# Nanobody substitutions against a bacterial PPC domain protein

The target is a PPC domain-containing protein from bacteria.

Target sequence: MLNYEFKKIKDTYILRLNKGAEIIQSIKDFCNENNIKTGTVQGIGAVNSATFGFFNPENKKYQERTFSDPREITSLLGNITTKNGEIYLHLHMNTSGADYNTIGGHLISATISLTGEIFITQIDTAIERFHDENTGLNLFKF

Starting nanobody sequence: QVQLVESGGGLVQAEGSLRLSCLVSGDLLSLYSTGWYRQAPGKQREFVARINSRGKTDYADSVRGRFTISKDNSKKTLYLQMGSLQPEDTAVYYCRLEVDWSYWGQGTQVTVSS

Computed backbone of the complex, before any changes:
């Protein structure tokens, strides 16, 4: 069962993610159901669980941390592409909590606590990802 | 935080079978592509099998028809059922989870005796 509602205007989709929705799953499901293979993501909202990652380019290792307090999404930004025929989301998110301090990073997962307000703009082209051994990341392929 | 723990390796005779398991922390198995890779001594790590978040599978030609990848999201476990094993399948087998980068398990040894 999808955990969102939306409206489409030309190439733009206006989404509301409902309480309890997991952001990565919801956007992936939405893109698959609507055949969106390339596009942009922007949004705001509120979460009560978020896991952020940080990739260290020096040793190609990563670290992650989960925050379970209620937080405002002050920015959710990223893109939709494909890798190996699957929707590939690359999203970064910033949040602030009750102390107004900002914490964010590469979005690994997060759960909507109240609402998520997201705009997705579809781009009519194909952008695939490839794994680059030098960086250790999945880069755009042109 | 993100942990991938392989199990199920061991010593098996040629033509035998093994089932590998990989426990994936959190609910990440349902969100991202996962797979198995292997590395024999002195060789490069090579792709074995992959399953994406929607359940689509892909296999290296060397294992197609003999190995089956699967997952159980409720148990947070990725599986590799290996059949018709040959000495050439001897390797350390690694579980991989692909976010924007890869998380790797520590590996489990599979040894196929002739």
């Amino acid at each position: 069962m999808l955990n969102y509602e939306f409206k489409k205007i030309k190439d733009t989709y206006i989404l509301r993610l409902n309480k309890g929705a997991e952001i990565i799953q919801s956007i992936k499901d939405f893109c698959n159901e609507n055949n969106i293979k390339t596009g942009t993501v922007q949004g705001i909202g509120a979460v009560n669980s978020a896991t952020f990652g940080f990739f260290n380019p020096e040793n190609k290792k990563y670290q992650e941390r989960t925050f379970s307090d209620p937080r405002e999404i002050t920015s959710l930004l990223g893109n939709i592409t494909t890798k190996n025929g699957e929707i590939y989301l690359h999203l970064h998110m910033n949040t602030s909590g009750a102390d107004y301090n900002t914490i964010g990073g590469h979005l690994i997962s997060a759960t909507i606590s109240l609402t998520g307000e997201i705009f997705i703009t579809q781009i009519d082209t194909a952008i695939e990802r490839f794994h680059d051994e030098n960086t250790g990341l999945n880069l755009f392929k042109f | 935080q993100v942990q991938l723990v392989e199990s199920g390796g061991g010593l098996v005779q040629a033509e035998g079978s093994l089932r590998l398991s990989c426990l994936v922390s959190g609910d990440l198995l349902s969100l991202y592509s996962t797979g198995w890779y292997r590395q024999a001594p002195g060789k490069q790590r090579e792709f074995v099998a992959r399953i994406n978040s929607r359940g689509k599978t892909d296999y290296a030609d060397s294992v197609r028809g003999r190995f089956t990848i699967s997952k159980d999201n409720s148990k947070k476990t990725l599986y590799l059922q290996m059949g018709s094993l040959q000495p050439e399948d001897t390797a350390v087998y690694y579980c991989r989870l692909e976010v924007d980068w890869s998380y790797w398990g520590q590996g489990t040894q599979v040894t196929v005796s002739s």

All structures and effects described here come from computation, not from experiment.

## 1. Tyr32Phe/Ser53Arg/Arg96Lys

In the starting binder, CDR1 Tyr32 hydrogen-bonds to the backbone of target Ile108, CDR2 Ser53 bonds to target Glu86 through both backbone and side chain, and CDR3 Arg96 grazes target His131. Under Tyr32Phe/Ser53Arg/Arg96Lys, predicted affinity goes down sharply, and the starting design remains the baseline.

The candidate cannot be placed reliably on the target. Losing two hydrogen-bonding hydroxyls is a plausible cause, but the substitutions cannot be judged separately.

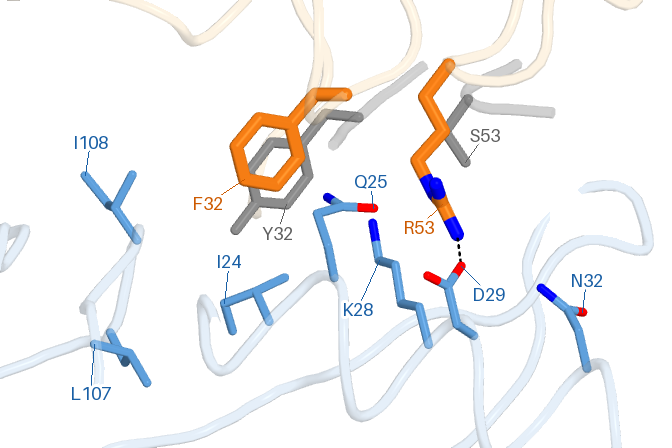
Tyr32Phe and Ser53Arg near target Lys28, Asn32 and Ile108, with old side chains gray, new ones orange and target residues blue. The close-ups each come from a single predicted structure, whose polar contacts are dashed; a bond that most other predictions lack is treated as absent in the text.

## 2. Tyr32Phe/Ser33Arg

Tyr32Phe is now paired with a substitution at binder Ser33, which hydrogen-bonds to target Glu86. Relative to the baseline, predicted binding deteriorates severely.

No dependable binding geometry emerges. Phenylalanine lacks the hydroxyl needed to bond to target Ile108, and arginine, although opposite in charge to Glu86, may be too long for serine's place.

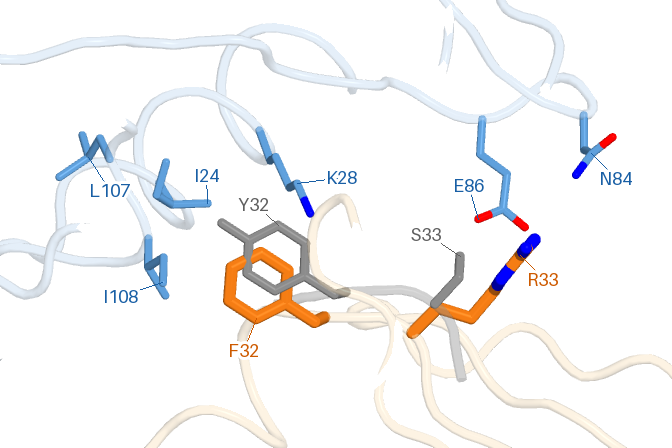
Tyr32Phe and Ser33Arg with target Asn84, Glu86 and Ile108.

## 3. Tyr32Phe/Asp100Pro/Tyr103Asn

Two CDR3 substitutions accompany Tyr32Phe. Binder Asp100 hydrogen-bonds to target Tyr88 and Asn138 and rests against His90 and His106, while binder Tyr103 lies against target Tyr62 and bonds to Glu64. For modelled binding, the combination is very harmful.

The arrangement of the complex is uncertain. Proline removes a backbone NH and restricts the loop, and asparagine gives up an aromatic surface, so either could add to any cost of Tyr32Phe.

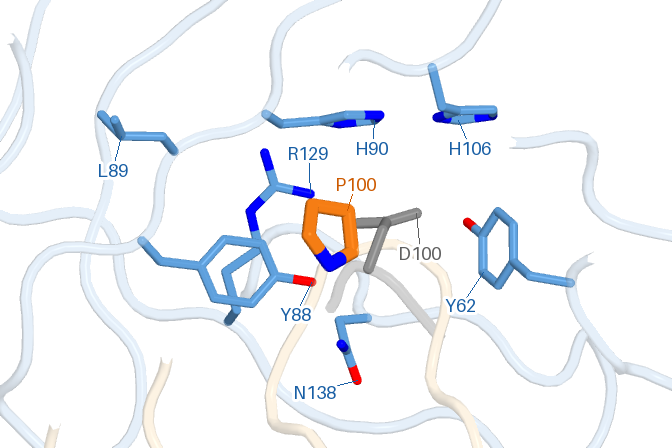
Asp100Pro among target Tyr88, His90, His106 and Asn138.

## 4. Ser30Ile/Leu31Asp/Ser33Gly

Binder Ser30 brushes target Gln25, and binder Ser33 bonds to target Glu86. Between them, Leu31 nestles against target Glu22, Ile24 and Gln25, with its backbone bonded to Lys28. Relative to the baseline, these substitutions make the nanobody a poorer predicted binder.

New contacts cannot be assigned with confidence. One possible cause is that aspartate brings a negative charge toward target Glu22 while removing nonpolar surface.

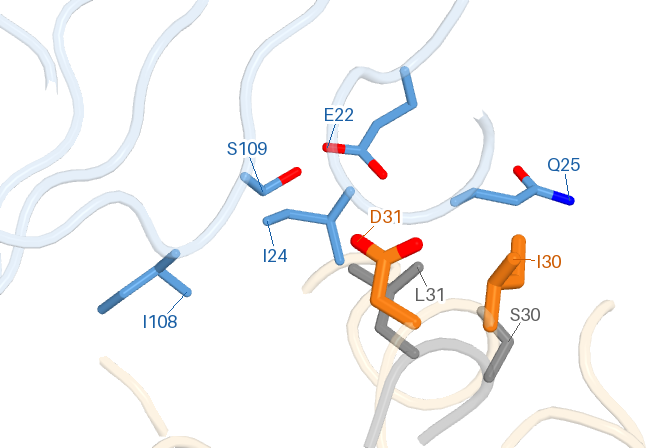
Leu31Asp and Ser30Ile beside target Glu22, Ile24 and Gln25.

## 5. Tyr32Phe/Arg50Gln

Here Tyr32Phe comes with a substitution at CDR2 Arg50, which only skims target Asn84. Under this pair, expected affinity falls steeply.

Again the model settles on no trustworthy placement. Since Arg50 makes so little contact, suspicion falls on the missing Tyr32 hydroxyl, although the pair does not isolate it.

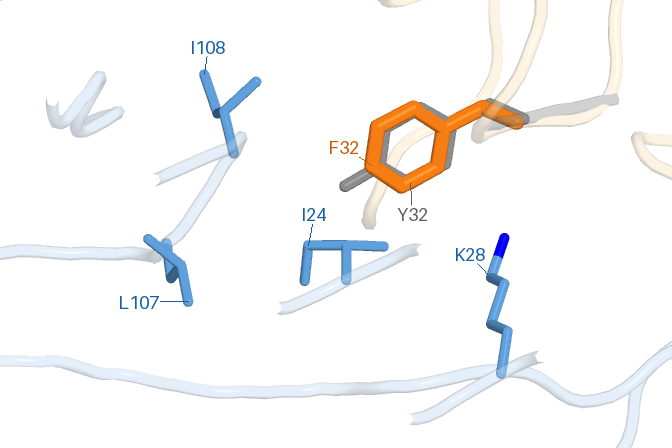
Tyr32Phe with target Ile24, Lys28, Leu107 and Ile108.

## 6. Ser53Thr/Asp100Gln/Trp101Ile

Binder Ser53 bonds to target Glu86, and binder Asp100 to target Tyr88 and Asn138. CDR3 Trp101 lies across target Gly53, Phe55, Tyr62 and His106. With all three replaced, computed binding deteriorates relative to the baseline.

Thr53 has no stable partner, whereas Gln100 keeps the contacts of aspartate. Ile101 retains target Phe55 and Tyr62 but trades Gly53 and His106 for Lys61 and Leu137. A small branched side chain may be a poor replacement for the broad indole, though its share of the loss is unknown.

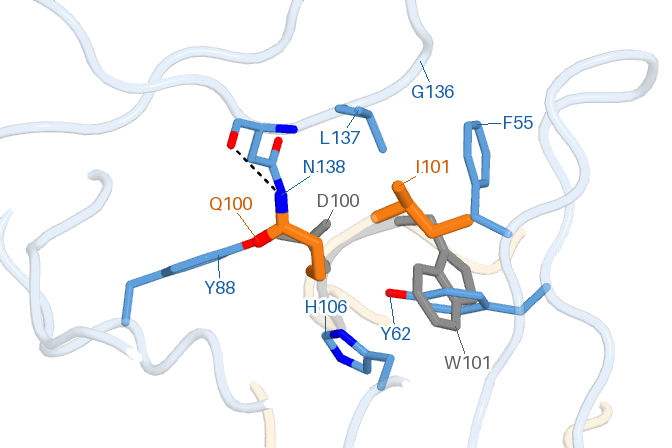
Asp100Gln and Trp101Ile with target Phe55, Tyr62, Tyr88 and His106.

## 7. Asp100His/Ser102Phe

Binder Asp100 sits among target Tyr88, His90, His106 and Asn138, and the backbone of binder Ser102 bonds to target Tyr62. For predicted binding, Asp100His/Ser102Phe is beneficial, and this candidate becomes the baseline.

His100 hydrogen-bonds to target Tyr88, pairs backbone to backbone with Asn138, and fits against His90, His106, Leu137 and Asn138. Phe102 exchanges the Tyr62 bond for contact with target His131. Nearby, binder Glu98 gains a bond to target Asn138, and binder Trp101 reaches target Leu137. The two rings probably cover this histidine-rich surface more fully, but neither can take sole credit.

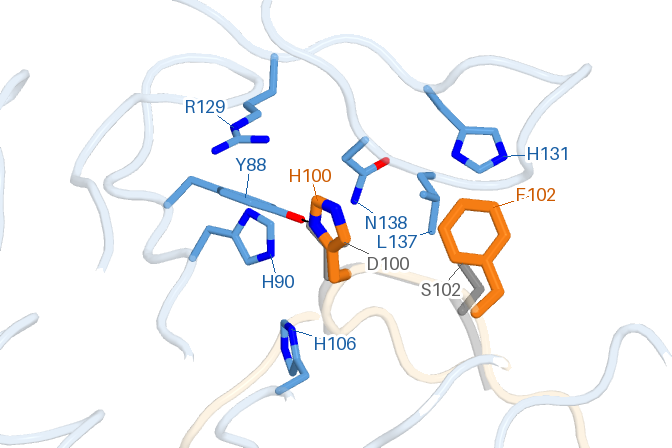
Asp100His and Ser102Phe with target Tyr88, His90, His106, His131 and Asn138.

## 8. Tyr32Asn

In the new baseline, binder Tyr32 both leans on target Ile108 and bonds to its backbone. Tyr32Asn makes the nanobody a far poorer binder in the prediction and is not kept.

No reliable complex is obtained. This single substitution shows that the tyrosine itself matters: asparagine can form hydrogen bonds, but is probably too short to reach the same partner.

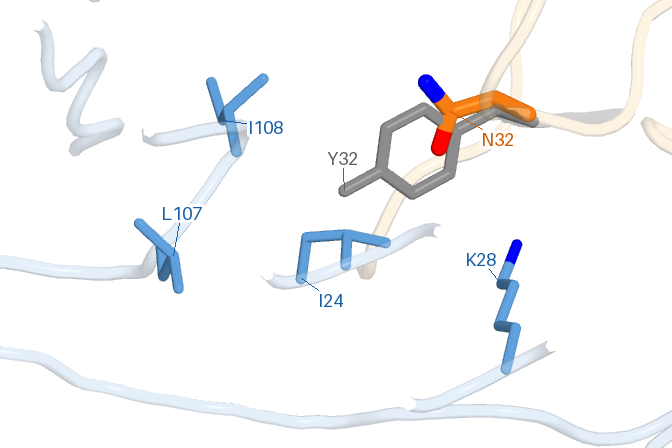
Binder Tyr32Asn near target Ile24, Lys28, Leu107 and Ile108.

## 9. Leu28Asp/Leu31Phe/Arg54Pro

CDR1 Leu28 touches target Ile108, binder Leu31 covers target Glu22, Ile24 and Gln25, and CDR2 Arg54 rests on target Asn32. Against the baseline, this candidate's modelled binding deteriorates greatly.

Its position is too uncertain for contacts to explain the result. A charge beside nonpolar Ile108, a bulkier ring against the target helix and a proline constraining CDR2 are all possible liabilities.

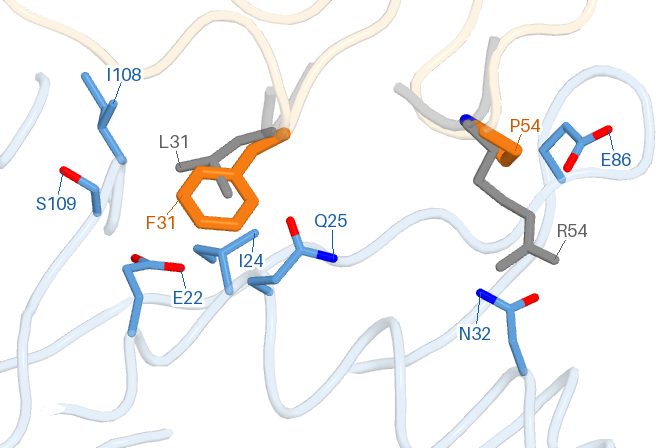
Leu31Phe and Arg54Pro, overlaid on the baseline's pose, with target Glu22, Ile24, Gln25 and Asn32.

## 10. Asn52Gln/Val99Ile/Tyr103Arg

CDR2 Asn52 scarcely reaches target Glu86. In CDR3, the Val99 backbone bonds to target Tyr88, and Tyr103 hydrogen-bonds to target Glu64. For computed binding, the three substitutions are beneficial, and all are carried forward.

Gln52 bonds to the backbone of target Asn84 and lies against Glu86. Ile99 adds contact with target Ile108 and a backbone bond to Asn138. Arg103 forms a salt bridge with target Glu64 and both touches and bonds to Tyr62. Longer reach, extra nonpolar surface and complementary charge may each contribute.

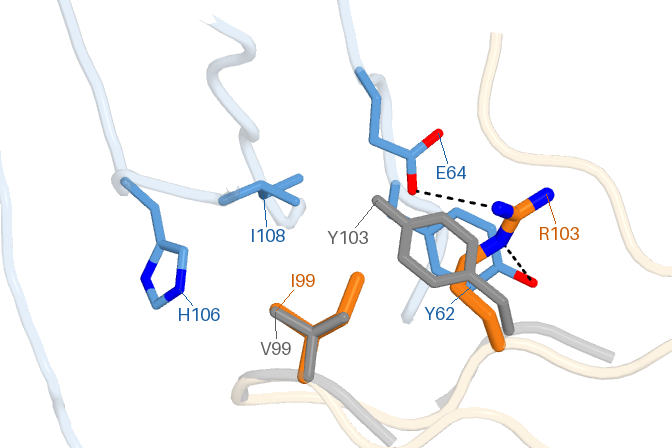
Val99Ile and Tyr103Arg with target Tyr62, Glu64, His106 and Ile108.

## 11. Glu98Asp

Binder Glu98 lies along target Lys83, forms a salt bridge with it, and hydrogen-bonds to target Asn138. Relative to the baseline, Glu98Asp makes the nanobody a better predicted binder and is adopted.

Asp98 keeps both polar interactions with one methylene fewer. The backbone of binder Ile99 loses its bond to target Tyr88 and gains one to His106, and binder Ser53 picks up target Lys28. The shorter acid may let the loops settle more favorably while preserving the charge pair.

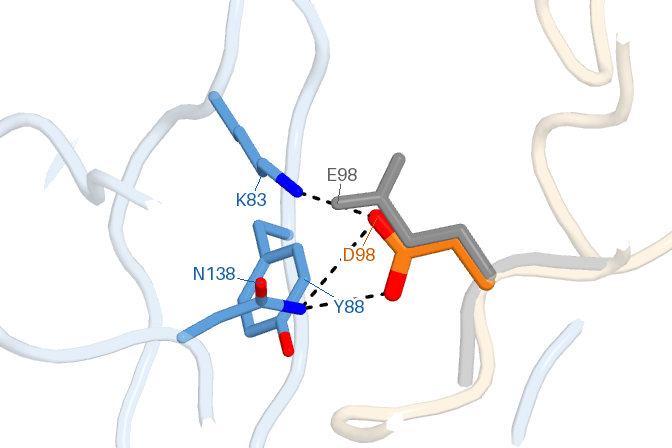
Glu98Asp with target Lys83, Tyr88 and Asn138.

## 12. Tyr32Glu

Binder Tyr32 still holds target Ile108 through packing and a hydrogen bond to its backbone. Tyr32Glu is predicted to yield a much poorer binder than the baseline.

The model finds no convincing way to seat it. Charged glutamate has neither a ring nor a side-chain hydrogen-bond donor, which probably suits the surroundings of Ile108 badly.

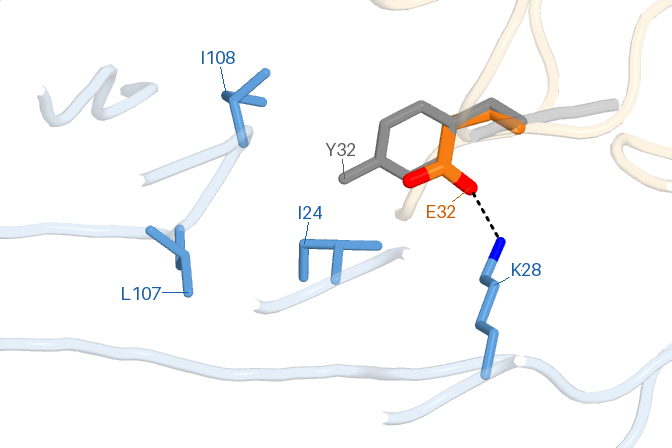
Tyr32Glu beside target Ile24, Lys28, Leu107 and Ile108.

## 13. Tyr32Arg/Ser33Gly/Asp98Gly

Binder Tyr32 engages target Ile108, binder Ser33 now only grazes target Glu86, and binder Asp98 links to target Lys83 and Asn138. Under these substitutions, computed affinity drops sharply, and the baseline stands.

The bound geometry is unresolved. Removing both the tyrosine and the acid probably weakens two separate attachment points, and the glycines may also loosen the loops.

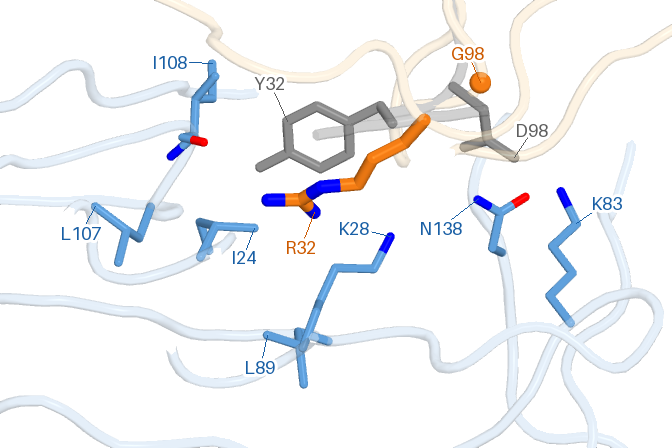
Tyr32Arg and Asp98Gly, overlaid on the baseline's pose, with target Lys83, Ile108 and Asn138.

## 14. Leu31Pro/Arg54Asp

Binder Leu31 covers target Glu22, Ile24 and Gln25, while binder Arg54 touches target Asn32 and now forms a salt bridge with Asp29. Relative to the baseline, predicted binding deteriorates severely with this pair.

Pro31 keeps only target Gln25 and the backbone bond to Lys28. Asp54 sits close to target Glu86, another negative charge. Binder Gln52 also loses its bond to target Asn84, and binder Asp98 loses both partners. Reduced packing and repulsion together may disturb the wider interface.

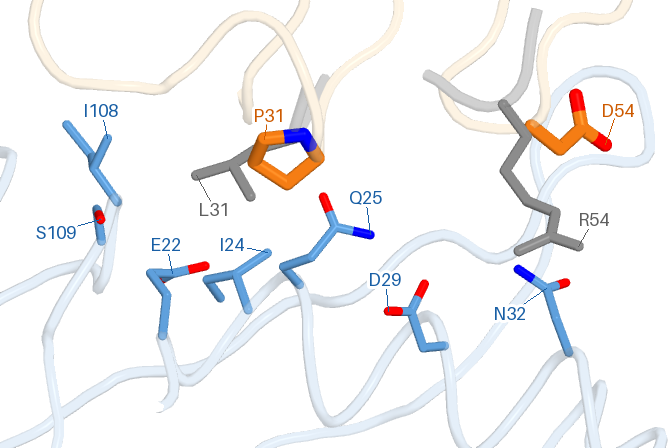
Leu31Pro and Arg54Asp with target Ile24, Gln25, Asp29 and Asn32.

## 15. Leu31His/Tyr32Met/Arg50Tyr

Binder Leu31 sits on the target helix around Ile24, binder Tyr32 holds target Ile108, and binder Arg50 skims target Asn84. For expected binding, replacing all three is very harmful, and none of the substitutions is kept.

His31 retains target Ile24, Gln25 and Lys28 but loses Glu22, and Tyr50 remains marginal. Met32 only brushes target Ile24 and Ile108, without the hydrogen bond. That loss is a likely contributor, though the salt bridge from binder Arg54 to target Asp29 also disappears.

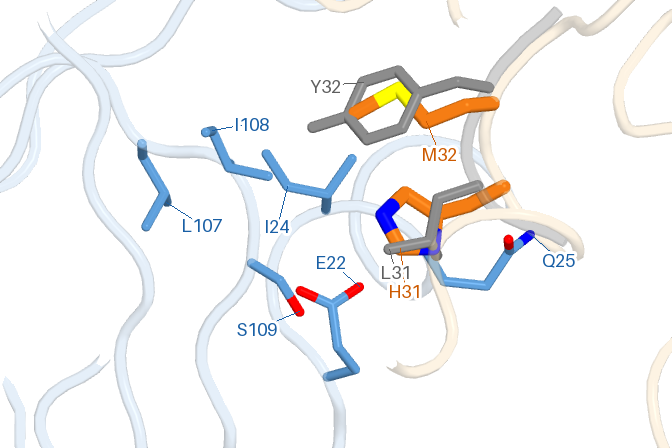
Leu31His and Tyr32Met with target Glu22, Ile24, Gln25 and Ile108.

## 16. Ser53Gln

Binder Ser53 hydrogen-bonds to target Lys28 and Glu86. Relative to the baseline, Ser53Gln gives a roughly equivalent predicted binder, so serine stays.

Gln53 bonds to and lies against target Lys28, but holds Glu86 only through its own backbone. Binder Gln52 and Arg54 gain bonds to Glu86, while Arg54 loses its salt bridge with target Asp29. The gains and losses appear to cancel.

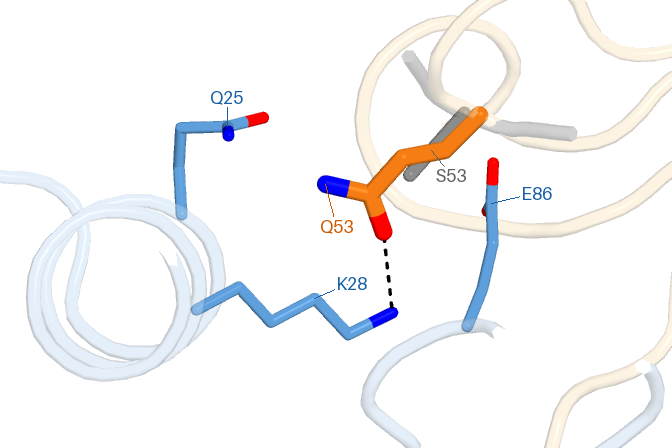
Ser53Gln with target Gln25, Lys28 and Glu86.

## 17. Ser53Thr/Arg96Asp/Phe102His

Binder Ser53 bridges target Lys28 and Glu86, binder Arg96 sits near the similarly charged target Lys83, and binder Phe102 rests on target His131. Under these substitutions, predicted affinity goes up, and the candidate becomes the baseline.

Thr53 gives up Lys28 but keeps the Glu86 bonds and adds packing there. His102 stays against His131 and adds a hydrogen bond. Asp96 has no consistent partner, so any benefit from it may come from relieving repulsion. Binder Val2 gains contact with target Ile108 and binder Trp104 a backbone bond to target Tyr62, while the Arg54 salt bridge is lost. Credit cannot be divided, and Ser53Thr also appears in the poorer candidate 6.

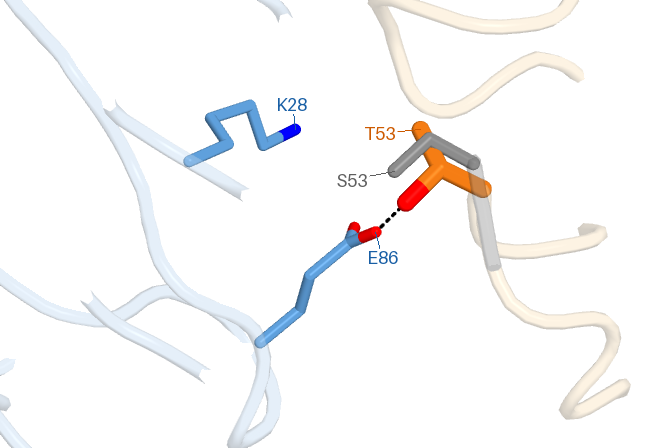
Ser53Thr with target Lys28 and Glu86.

## The final design and what the predictions favor

Candidate 17 is the best overall, with a confidently modelled interface and far better predicted binding than the start. It carries Asn52Gln/Ser53Thr/Arg96Asp/Glu98Asp/Val99Ile/Asp100His/Ser102His/Tyr103Arg.

Final sequence: QVQLVESGGGLVQAEGSLRLSCLVSGDLLSLYSTGWYRQAPGKQREFVARIQTRGKTDYADSVRGRFTISKDNSKKTLYLQMGSLQPEDTAVYYCDLDIHWHRWGQGTQVTVSS

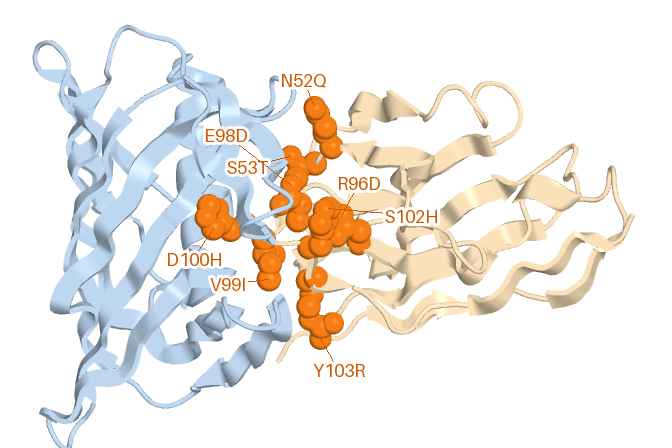
The final complex, with the target pale blue, the binder pale orange and side chains that differ from the start as orange spheres.

In CDR1, the predictions favor keeping Tyr32, whose ring and hydroxyl engage target Ile108. Every candidate that replaces it fares far worse, including those with phenylalanine. Leucines at binder positions 28 and 31 appear to suit target Ile108 and the helix around Ile24, although they are only replaced in combinations.

In CDR3, the predictions favor a short acid at 98 for target Lys83, the one gain isolated by a single substitution. Grouped substitutions support isoleucine at 99 against target Ile108, histidine at 100 among target Tyr88, His90 and His106, and the retained tryptophan at 101 over target Phe55 and Tyr62. They also support a hydrogen-bonding ring at 102 for target His131 and arginine at 103 for target Glu64. In CDR2, neutral polar side chains at 52 and 53 suit target Asn84 and Glu86, with some latitude in size at 53.

Above all, the predictions argue against replacing binder Tyr32. More tentatively, they disfavor prolines at the binder's contact positions, acids at 28, 31 or 54, and a positive charge at 96 beside target Lys83.